Interviewer: The target is a MalT-like TPR region domain-containing protein from an unclassified Paenibacillus.

Target sequence: MLPEPKMEWEIASWIASCHANAHMDQEQYGLAKPWAEISLHTRSTGRNTSPLIDLGIICMRLEQHDEAYSYLHQAYELGQERAFQGNPKDVLSYYKEERAKRK

Starting minibinder: SLEDFSKEEREAIKFFAKPLSKALKEFVERAKKGLSVDDIEVEVPEGDGGVRRATLKEYLVEVDEYYIKNFGEERAIELSIMMILEAPNQ

The predicted pose of the binder on its target:
Amino acid sequence: MLPEPKMEWEIASWIASCHANAHMDQEQYGLAKPWAEISLHTRSTGRNTSPLIDLGIICMRLEQHDEAYSYLHQAYELGQERAFQGNPKDVLSYYKEERAKRK
Amino acid sequence: SLEDFSKEEREAIKFFAKPLSKALKEFVERAKKGLSVDDIEVEVPEGDGGVRRATLKEYLVEVDEYYIKNFGEERAIELSIMMILEAPNQ
């Protein structure tokens, strides 16, 4: 059980995101996924969309489309298209295509 | 807790946690001020008694690779988490 101080959770979240990103850079998406999940669950604020985008990309690359859509949709509701800035254009396009299929 | 780890695992956790203590304190101070943490460095001991510098991110990735190689992918996650928790005690 992690202690209560918010700062320890922020350190854990940042470190987990570092590991997730390193594995994503090596296209090792199976290794990246558990780290991105840790980063998401230890966020100091629910408004931080970065772990949601990371998990969405990871799940997209692993062909886990329902899960990918769920994470990307959560990011979109929080930050709209701005949440997708800094990522390949195919991620936002993928999200919009999946959203259209599910209407 | 450390009770869930073998002697070899505990030795690795403590060995790699030792260089992290100062860097994680710096992380906390910068995070409180909303400052960037990307260029925080760790002084990594070399086998010859010398020290090299790496960014905190580079160090964490190197240690994770060691854990994966020696203990396996799933165990490496547990070791990395325990290492971070142990660093303030070093």
């Amino acid at each position: 059980m992690l202690p209560e101080p918010k700062m320890e959770w922020e350190i854990a979240s940042w470190i987990a995101s570092c590991h997730a990103n390193a594995h994503m850079d090596q296209e090792q998406y199976g290794l990246a996924k558990p780290w991105a999940e840790i980063s998401l669950h230890t966020r100091s604020t629910g408004r931080n969309t970065s772990p949601l985008i990371d998990l969405g990309i990871i799940c997209m690359r692993l062909e886990q489309h329902d899960e990918a859509y769920s994470y990307l949709h959560q990011a979109y509701e929080l930050g709209q298209e701005r949440a997708f800035q800094g990522n390949p254009k195919d991620v936002l396009s993928y999200y919009k295509e999946e959203r259209a299929k599910r209407k | 807790s450390l009770e869930d780890f073998s002697k070899e695992e505990r030795e690795a956790i403590k060995f790699f946690a030792k260089p992290l203590s100062k860097a994680l304190k710096e992380f906390v101070e910068r995070a409180k001020k909303g400052l960037s943490v990307d260029d925080i460095e760790v002084e990594v001991p070399e086998g010859d008694g010398g020290v090299r510098r790496a960014t905190l991110k580079e160090y964490l990735v190197e240690v994770d690779e060691y854990y994966i190689k020696n203990f396996g992918e799933e165990r490496a996650i547990e070791l990395s988490i325990m290492m971070i928790l142990e660093a303030p005690n070093q």

Designer: All structures and binding changes here come from a model's predictions for each variant, not from measurement.

Interviewer: What does D64F do to the binder?

Designer: It is predicted to be very harmful. Asp64, on helix 2, lies against target His19 and hydrogen-bonds to target His23. Phenylalanine is bulkier and cannot make that bond, which may be why the model finds no reliable binding arrangement.

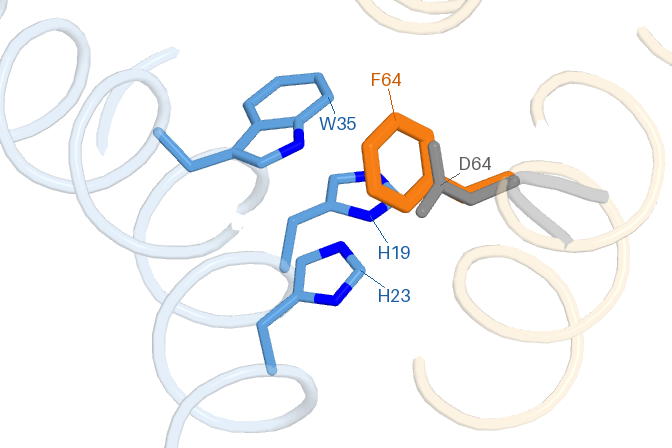
D64F laid onto the earlier pose near target His19, His23 and Trp35, with the old side chain gray, the new one orange and target residues blue. Only one of the repeated predictions is pictured each time, with dashes for its possible hydrogen bonds; only those that persist from model to model count as bonds in the text.

Interviewer: What about V61I, E73I and I77L together?

Designer: That mutant badly underperforms in silico. In the starting design, our baseline, Val61 meets target Ala22, while on helix 3 Glu73 meets target Leu31 and Ile77 meets target Pro34 and Trp35. The mutant cannot be placed with confidence, and no single mutation can be blamed.

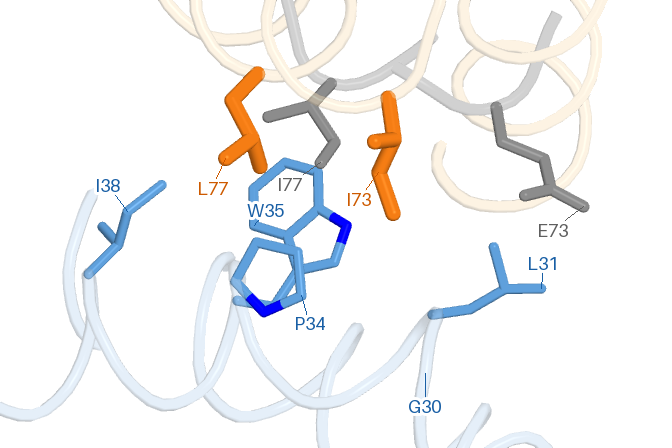
I77L and E73I near target Leu31, Pro34, Trp35 and Ile38.

Interviewer: And S80M?

Designer: It is computed to be strongly unfavorable. Ser80, on helix 3, sits against target Trp35, and with methionine the docking becomes uncertain. There may be room for only a small side chain.

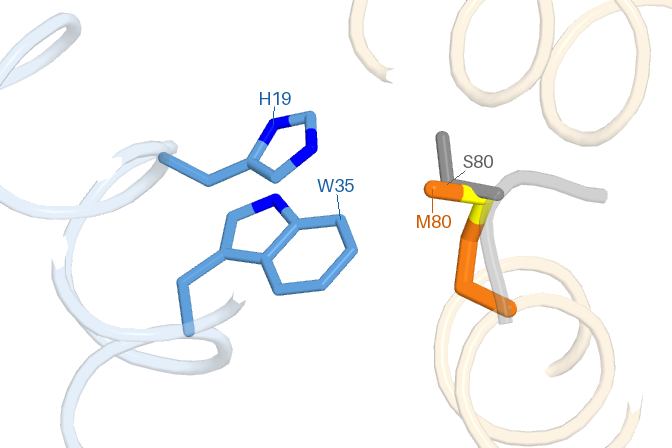
S80M beside target His19 and Trp35.

Interviewer: How does I84A fare?

Designer: It is predicted to be harmless, but brings no gain. Alanine keeps this helix 3 position's contact with target Ile15, and binder Leu24 now settles against target Ile11, Trp14 and Ile15, perhaps compensating for the lost bulk. The baseline keeps Ile84.

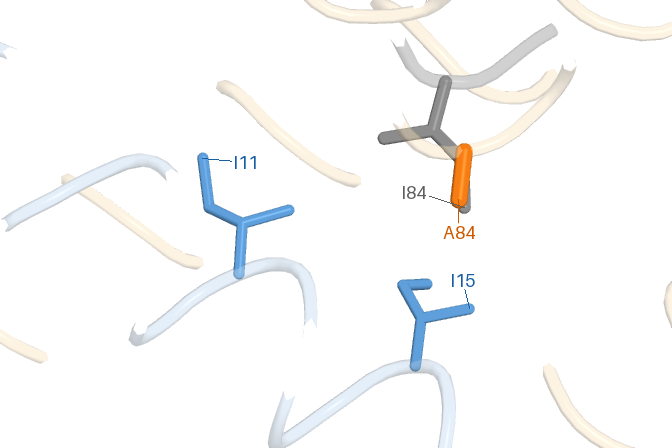
I84A beside target Ile11 and Ile15.

Interviewer: What happens with L60V?

Designer: The change is computed to be neutral and is not kept. On helix 2, Leu60 touches target Ile15, whereas valine touches target His19, and binder Ala31 loses target Met7. A smaller hydrophobic residue apparently serves about as well.

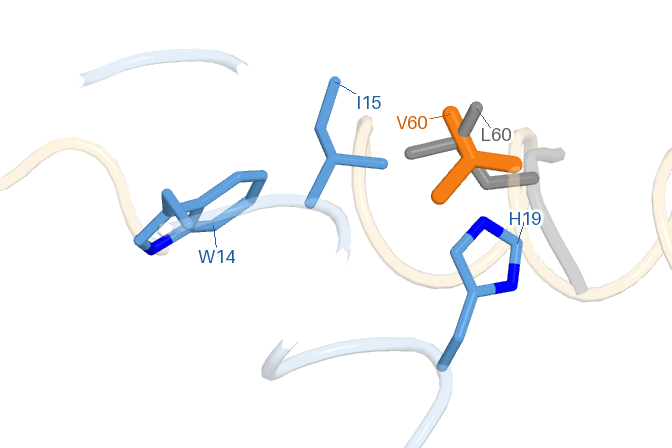
L60V near target Trp14, Ile15 and His19.

Interviewer: Suppose we combine L24R, V61L and A76G.

Designer: This mutant outperforms in silico and becomes the baseline. On helix 1, Leu24 only grazes target Ile11 and Ile15, while arginine rests on Ile11 and forms a salt bridge with target Glu8. Leu61 extends from target Ala22 to His23 and Gln26. Position 76 has no lasting target contact either way. The charge pair and longer reach could both help, but the credit belongs to the set.

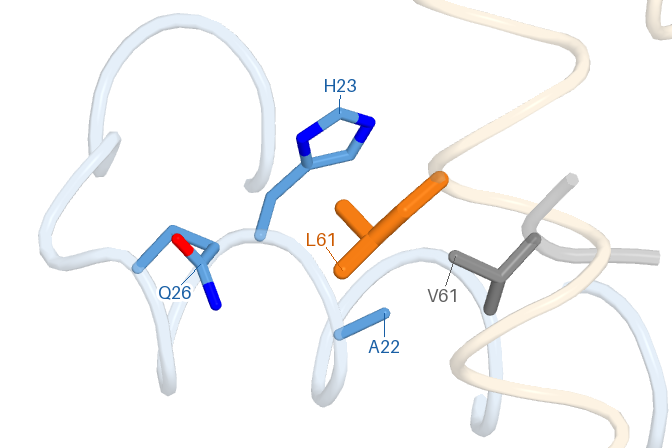
V61L beside target Ala22, His23 and Gln26.

Interviewer: And F27M with I40V and L61N?

Designer: Together they are predicted to be very harmful. Phe27, on helix 1, covers target Met7, Glu10, Ile11 and Trp14, and the loop residue Ile40 also touches Trp14. Shrinking both while making Leu61 polar leaves no trustworthy pose, possibly because too much hydrophobic surface goes at once.

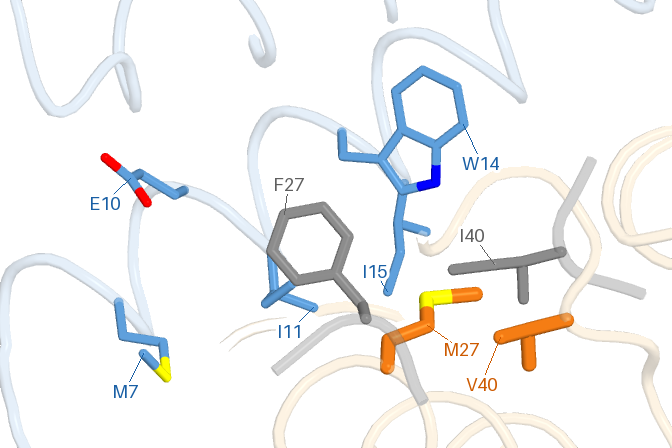
F27M and I40V near target Met7, Glu10, Ile11, Trp14 and Ile15.

Interviewer: What does E65Q do?

Designer: It is computed to be favorable and joins the baseline. Neither side chain at this helix 2 position touches the target consistently, and binder Leu61 even loses target Ala22 and His23. A negative charge is removed, but the contacts do not explain the gain.

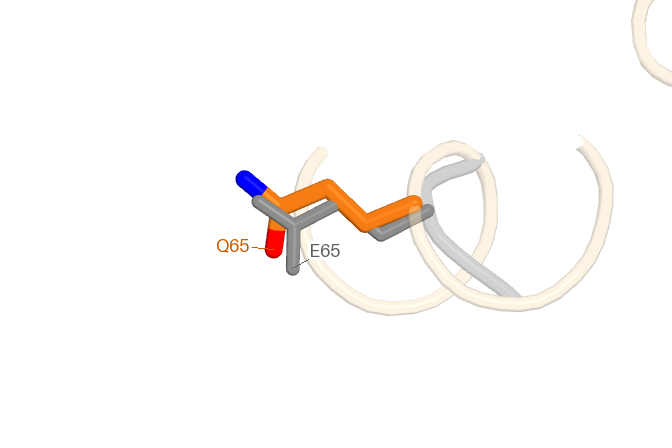
E65Q, with no target residue close enough to draw.

Interviewer: How about D64S, I81V and I84F?

Designer: The combination underperforms in silico by a wide margin. Asp64 hydrogen-bonds to target His19 and His23, but serine keeps only the His19 bond. Val81 gives up isoleucine's contacts with target Trp35 and Ile38, and Phe84 keeps target Ile15 while trading Trp35 for Ile11. Binder Arg24's salt bridge also goes. Any of these losses could matter.

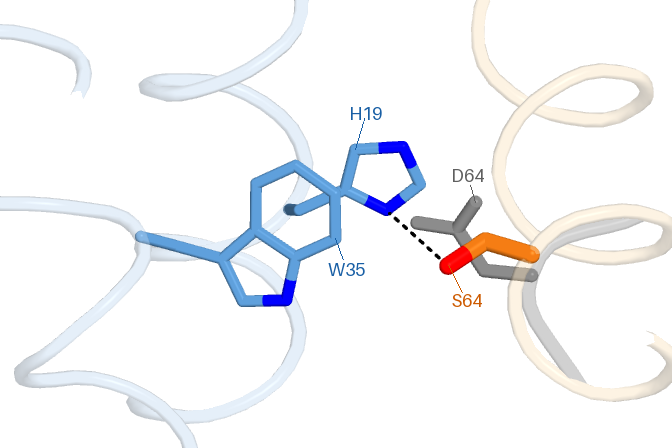
D64S near target His19 and Trp35, with the old binder laid onto the new pose.

Interviewer: What about R24I?

Designer: It is predicted to be harmless, with no advantage, so Arg24 stays. Isoleucine loses the salt bridge to target Glu8 but nestles against target Ile11 and Ile15. Hydrophobic contact seems able to replace the charge pair.

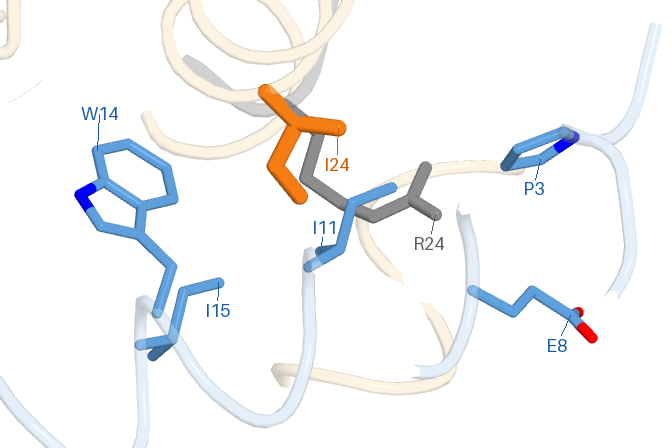
R24I near target Glu8, Ile11, Trp14 and Ile15.

Interviewer: And E73A?

Designer: The computed effect is strongly unfavorable. Glu73 lies against target Leu31, which alanine scarcely reaches. Glutamate's length may supply useful packing, though this mutant cannot separate length from charge.

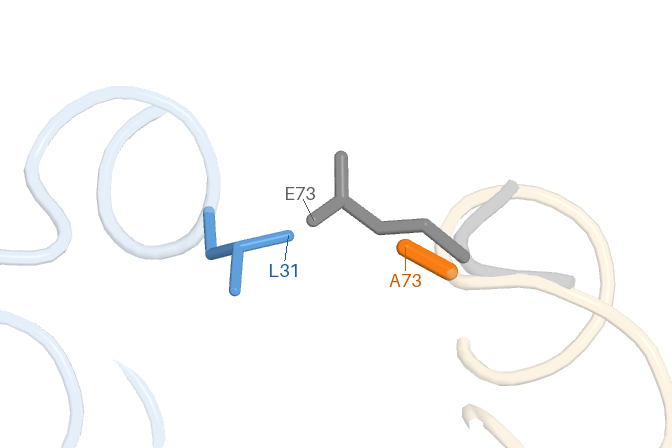
E73A beside target Leu31, with the old binder laid onto the new pose.

Interviewer: How does I77F turn out?

Designer: It is predicted to be helpful and is carried into the baseline. Ile77 by now only brushes target Pro34 and Trp35, whereas phenylalanine presses against both and reaches target Ile38. The broad ring probably fills this hydrophobic patch better. Binder Leu61 also regains target Ala22.

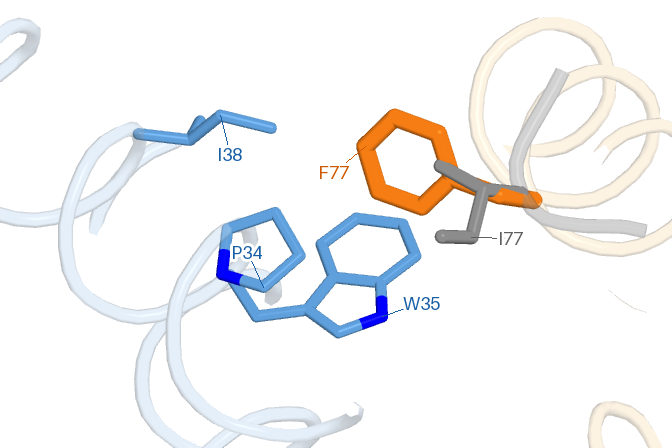
I77F beside target Pro34, Trp35 and Ile38.

Interviewer: What comes of A31K?

Designer: It performs on a par with the baseline in silico, so Ala31 remains. Both residues at this helix 1 position touch target Met7, and lysine's charge finds no salt-bridge partner on the target.

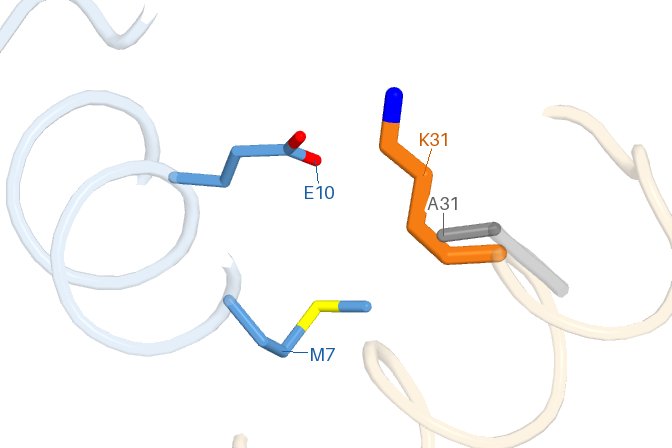
A31K near target Met7 and Glu10.

Interviewer: And F27L, I40V and L60F together?

Designer: The set is computed to be neutral and is not adopted. Leu27 has only faint contact with target Ile11 and Ile15, and Val40 leaves target Trp14. However, Phe60 adds target Ile15 to leucine's Cys18 and His19 contacts, and binder Asp38 gains a hydrogen bond to target Asn21. Gains may offset losses.

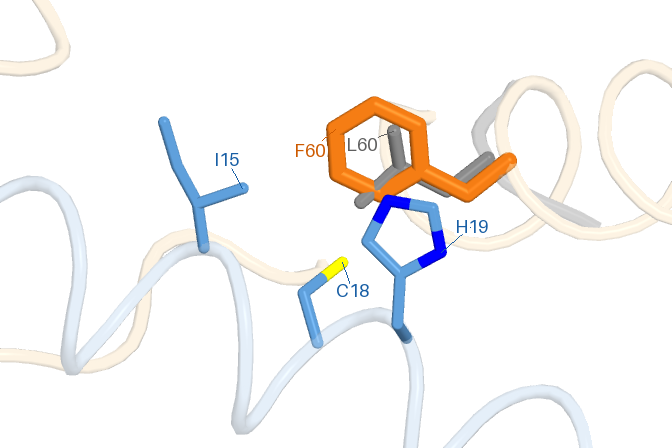
L60F beside target Ile15, Cys18 and His19.

Interviewer: What about A31E, L56M and F77L?

Designer: They are predicted to be harmless overall, and the baseline stands. Glu31 brings a like charge near target Glu10. Met56, on helix 2, keeps leucine's contacts with target Trp14, Ile15 and Cys18. Leu77 holds target Pro34 and Trp35 but loses Ile38, which binder Ile81 picks up, perhaps covering the gap.

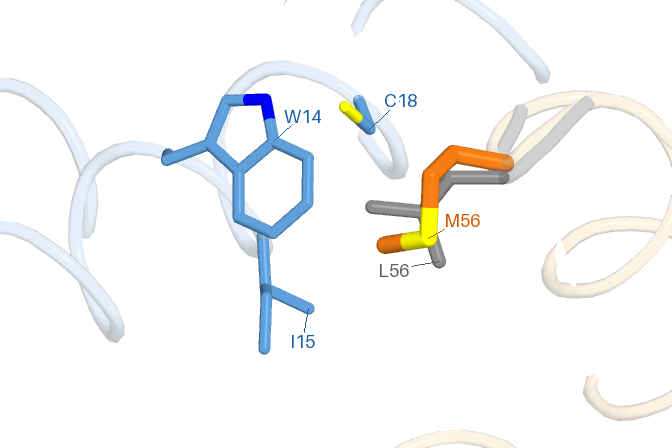
L56M beside target Trp14, Ile15 and Cys18.

Interviewer: What does I40V do alone?

Designer: It makes no appreciable difference in silico and is not kept. Valine still reaches target Trp14, so isoleucine's extra carbon seems dispensable.

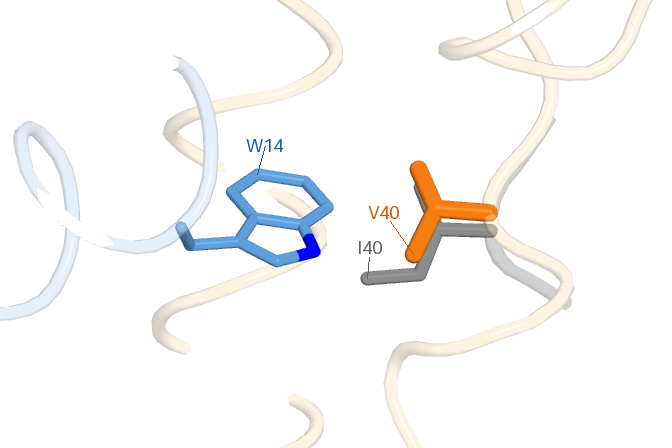
I40V beside target Trp14.

Interviewer: And L60E?

Designer: That is computed to be highly unfavorable. Glutamate touches target Ile15 instead of Cys18 and His19, and the binder shifts, losing Arg24's salt bridge and Ile40's contact with target Trp14. Since valine and, in combination, phenylalanine are tolerated here, burying a charge is the likely problem.

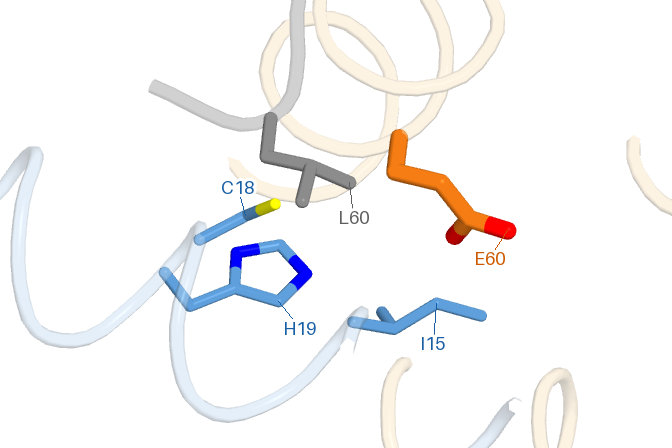
L60E near target Ile15, Cys18 and His19.

Interviewer: How does V37A fare?

Designer: The prediction is harmless but no better, so Val37 stays. Alanine in this loop still touches target Trp14, suggesting that little bulk is needed.

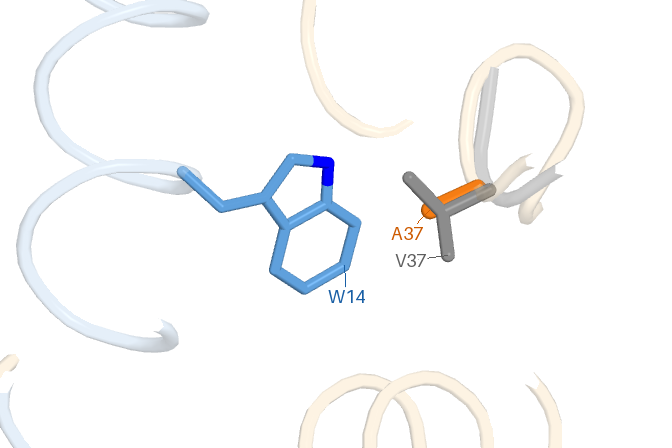
V37A beside target Trp14.

Interviewer: What about F77Q?

Designer: It underperforms in silico and is dropped. Glutamine keeps target Pro34 but loses Trp35 and Ile38. A polar amide probably suits this patch less well than a hydrophobic side chain.

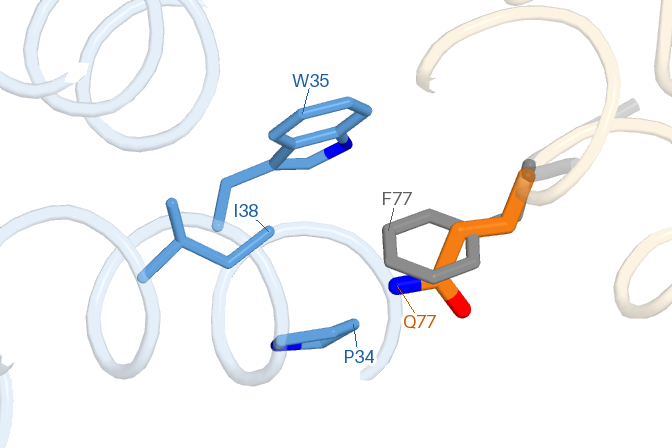
F77Q near target Pro34, Trp35 and Ile38.

Interviewer: Which design is best overall?

Designer: The one carrying L24R, V61L, E65Q, A76G and I77F, which far outperforms the start in silico and has a confidently predicted interface.

Final sequence: SLEDFSKEEREAIKFFAKPLSKARKEFVERAKKGLSVDDIEVEVPEGDGGVRRATLKEYLLEVDQYYIKNFGEERGFELSIMMILEAPNQ

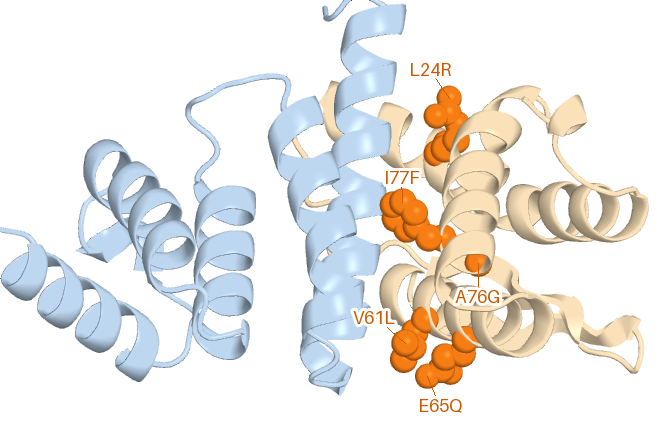
The final complex, with the target pale blue, the binder pale orange and side chains that differ from the start as orange spheres.

Interviewer: What does this target want from a binder?

Designer: The predictions favor hydrophobic cover over its helices. Binder Phe27, Leu56, Leu60 and Ile84 line the stretch from target Met7 to His19, and Leu61 meets target Ala22 and Gln26. At binder position 77, phenylalanine does best against target Pro34, Trp35 and Ile38.

They also favor specific polar residues: Asp64 bonding to target His19 and His23, a small Ser80 bonding to His19 beside Trp35, and a long Glu73 against target Leu31. Gln65 is preferred to glutamate for unclear reasons. Binder position 24 accepts either a salt bridge or hydrophobic contact, and positions 31, 37, 40 and 84 tolerate some change in size. The changes to avoid, by these predictions, are bulky hydrophobic residues at 64 or 80, a negative charge at 60, truncation at 73 and a polar side chain at 77.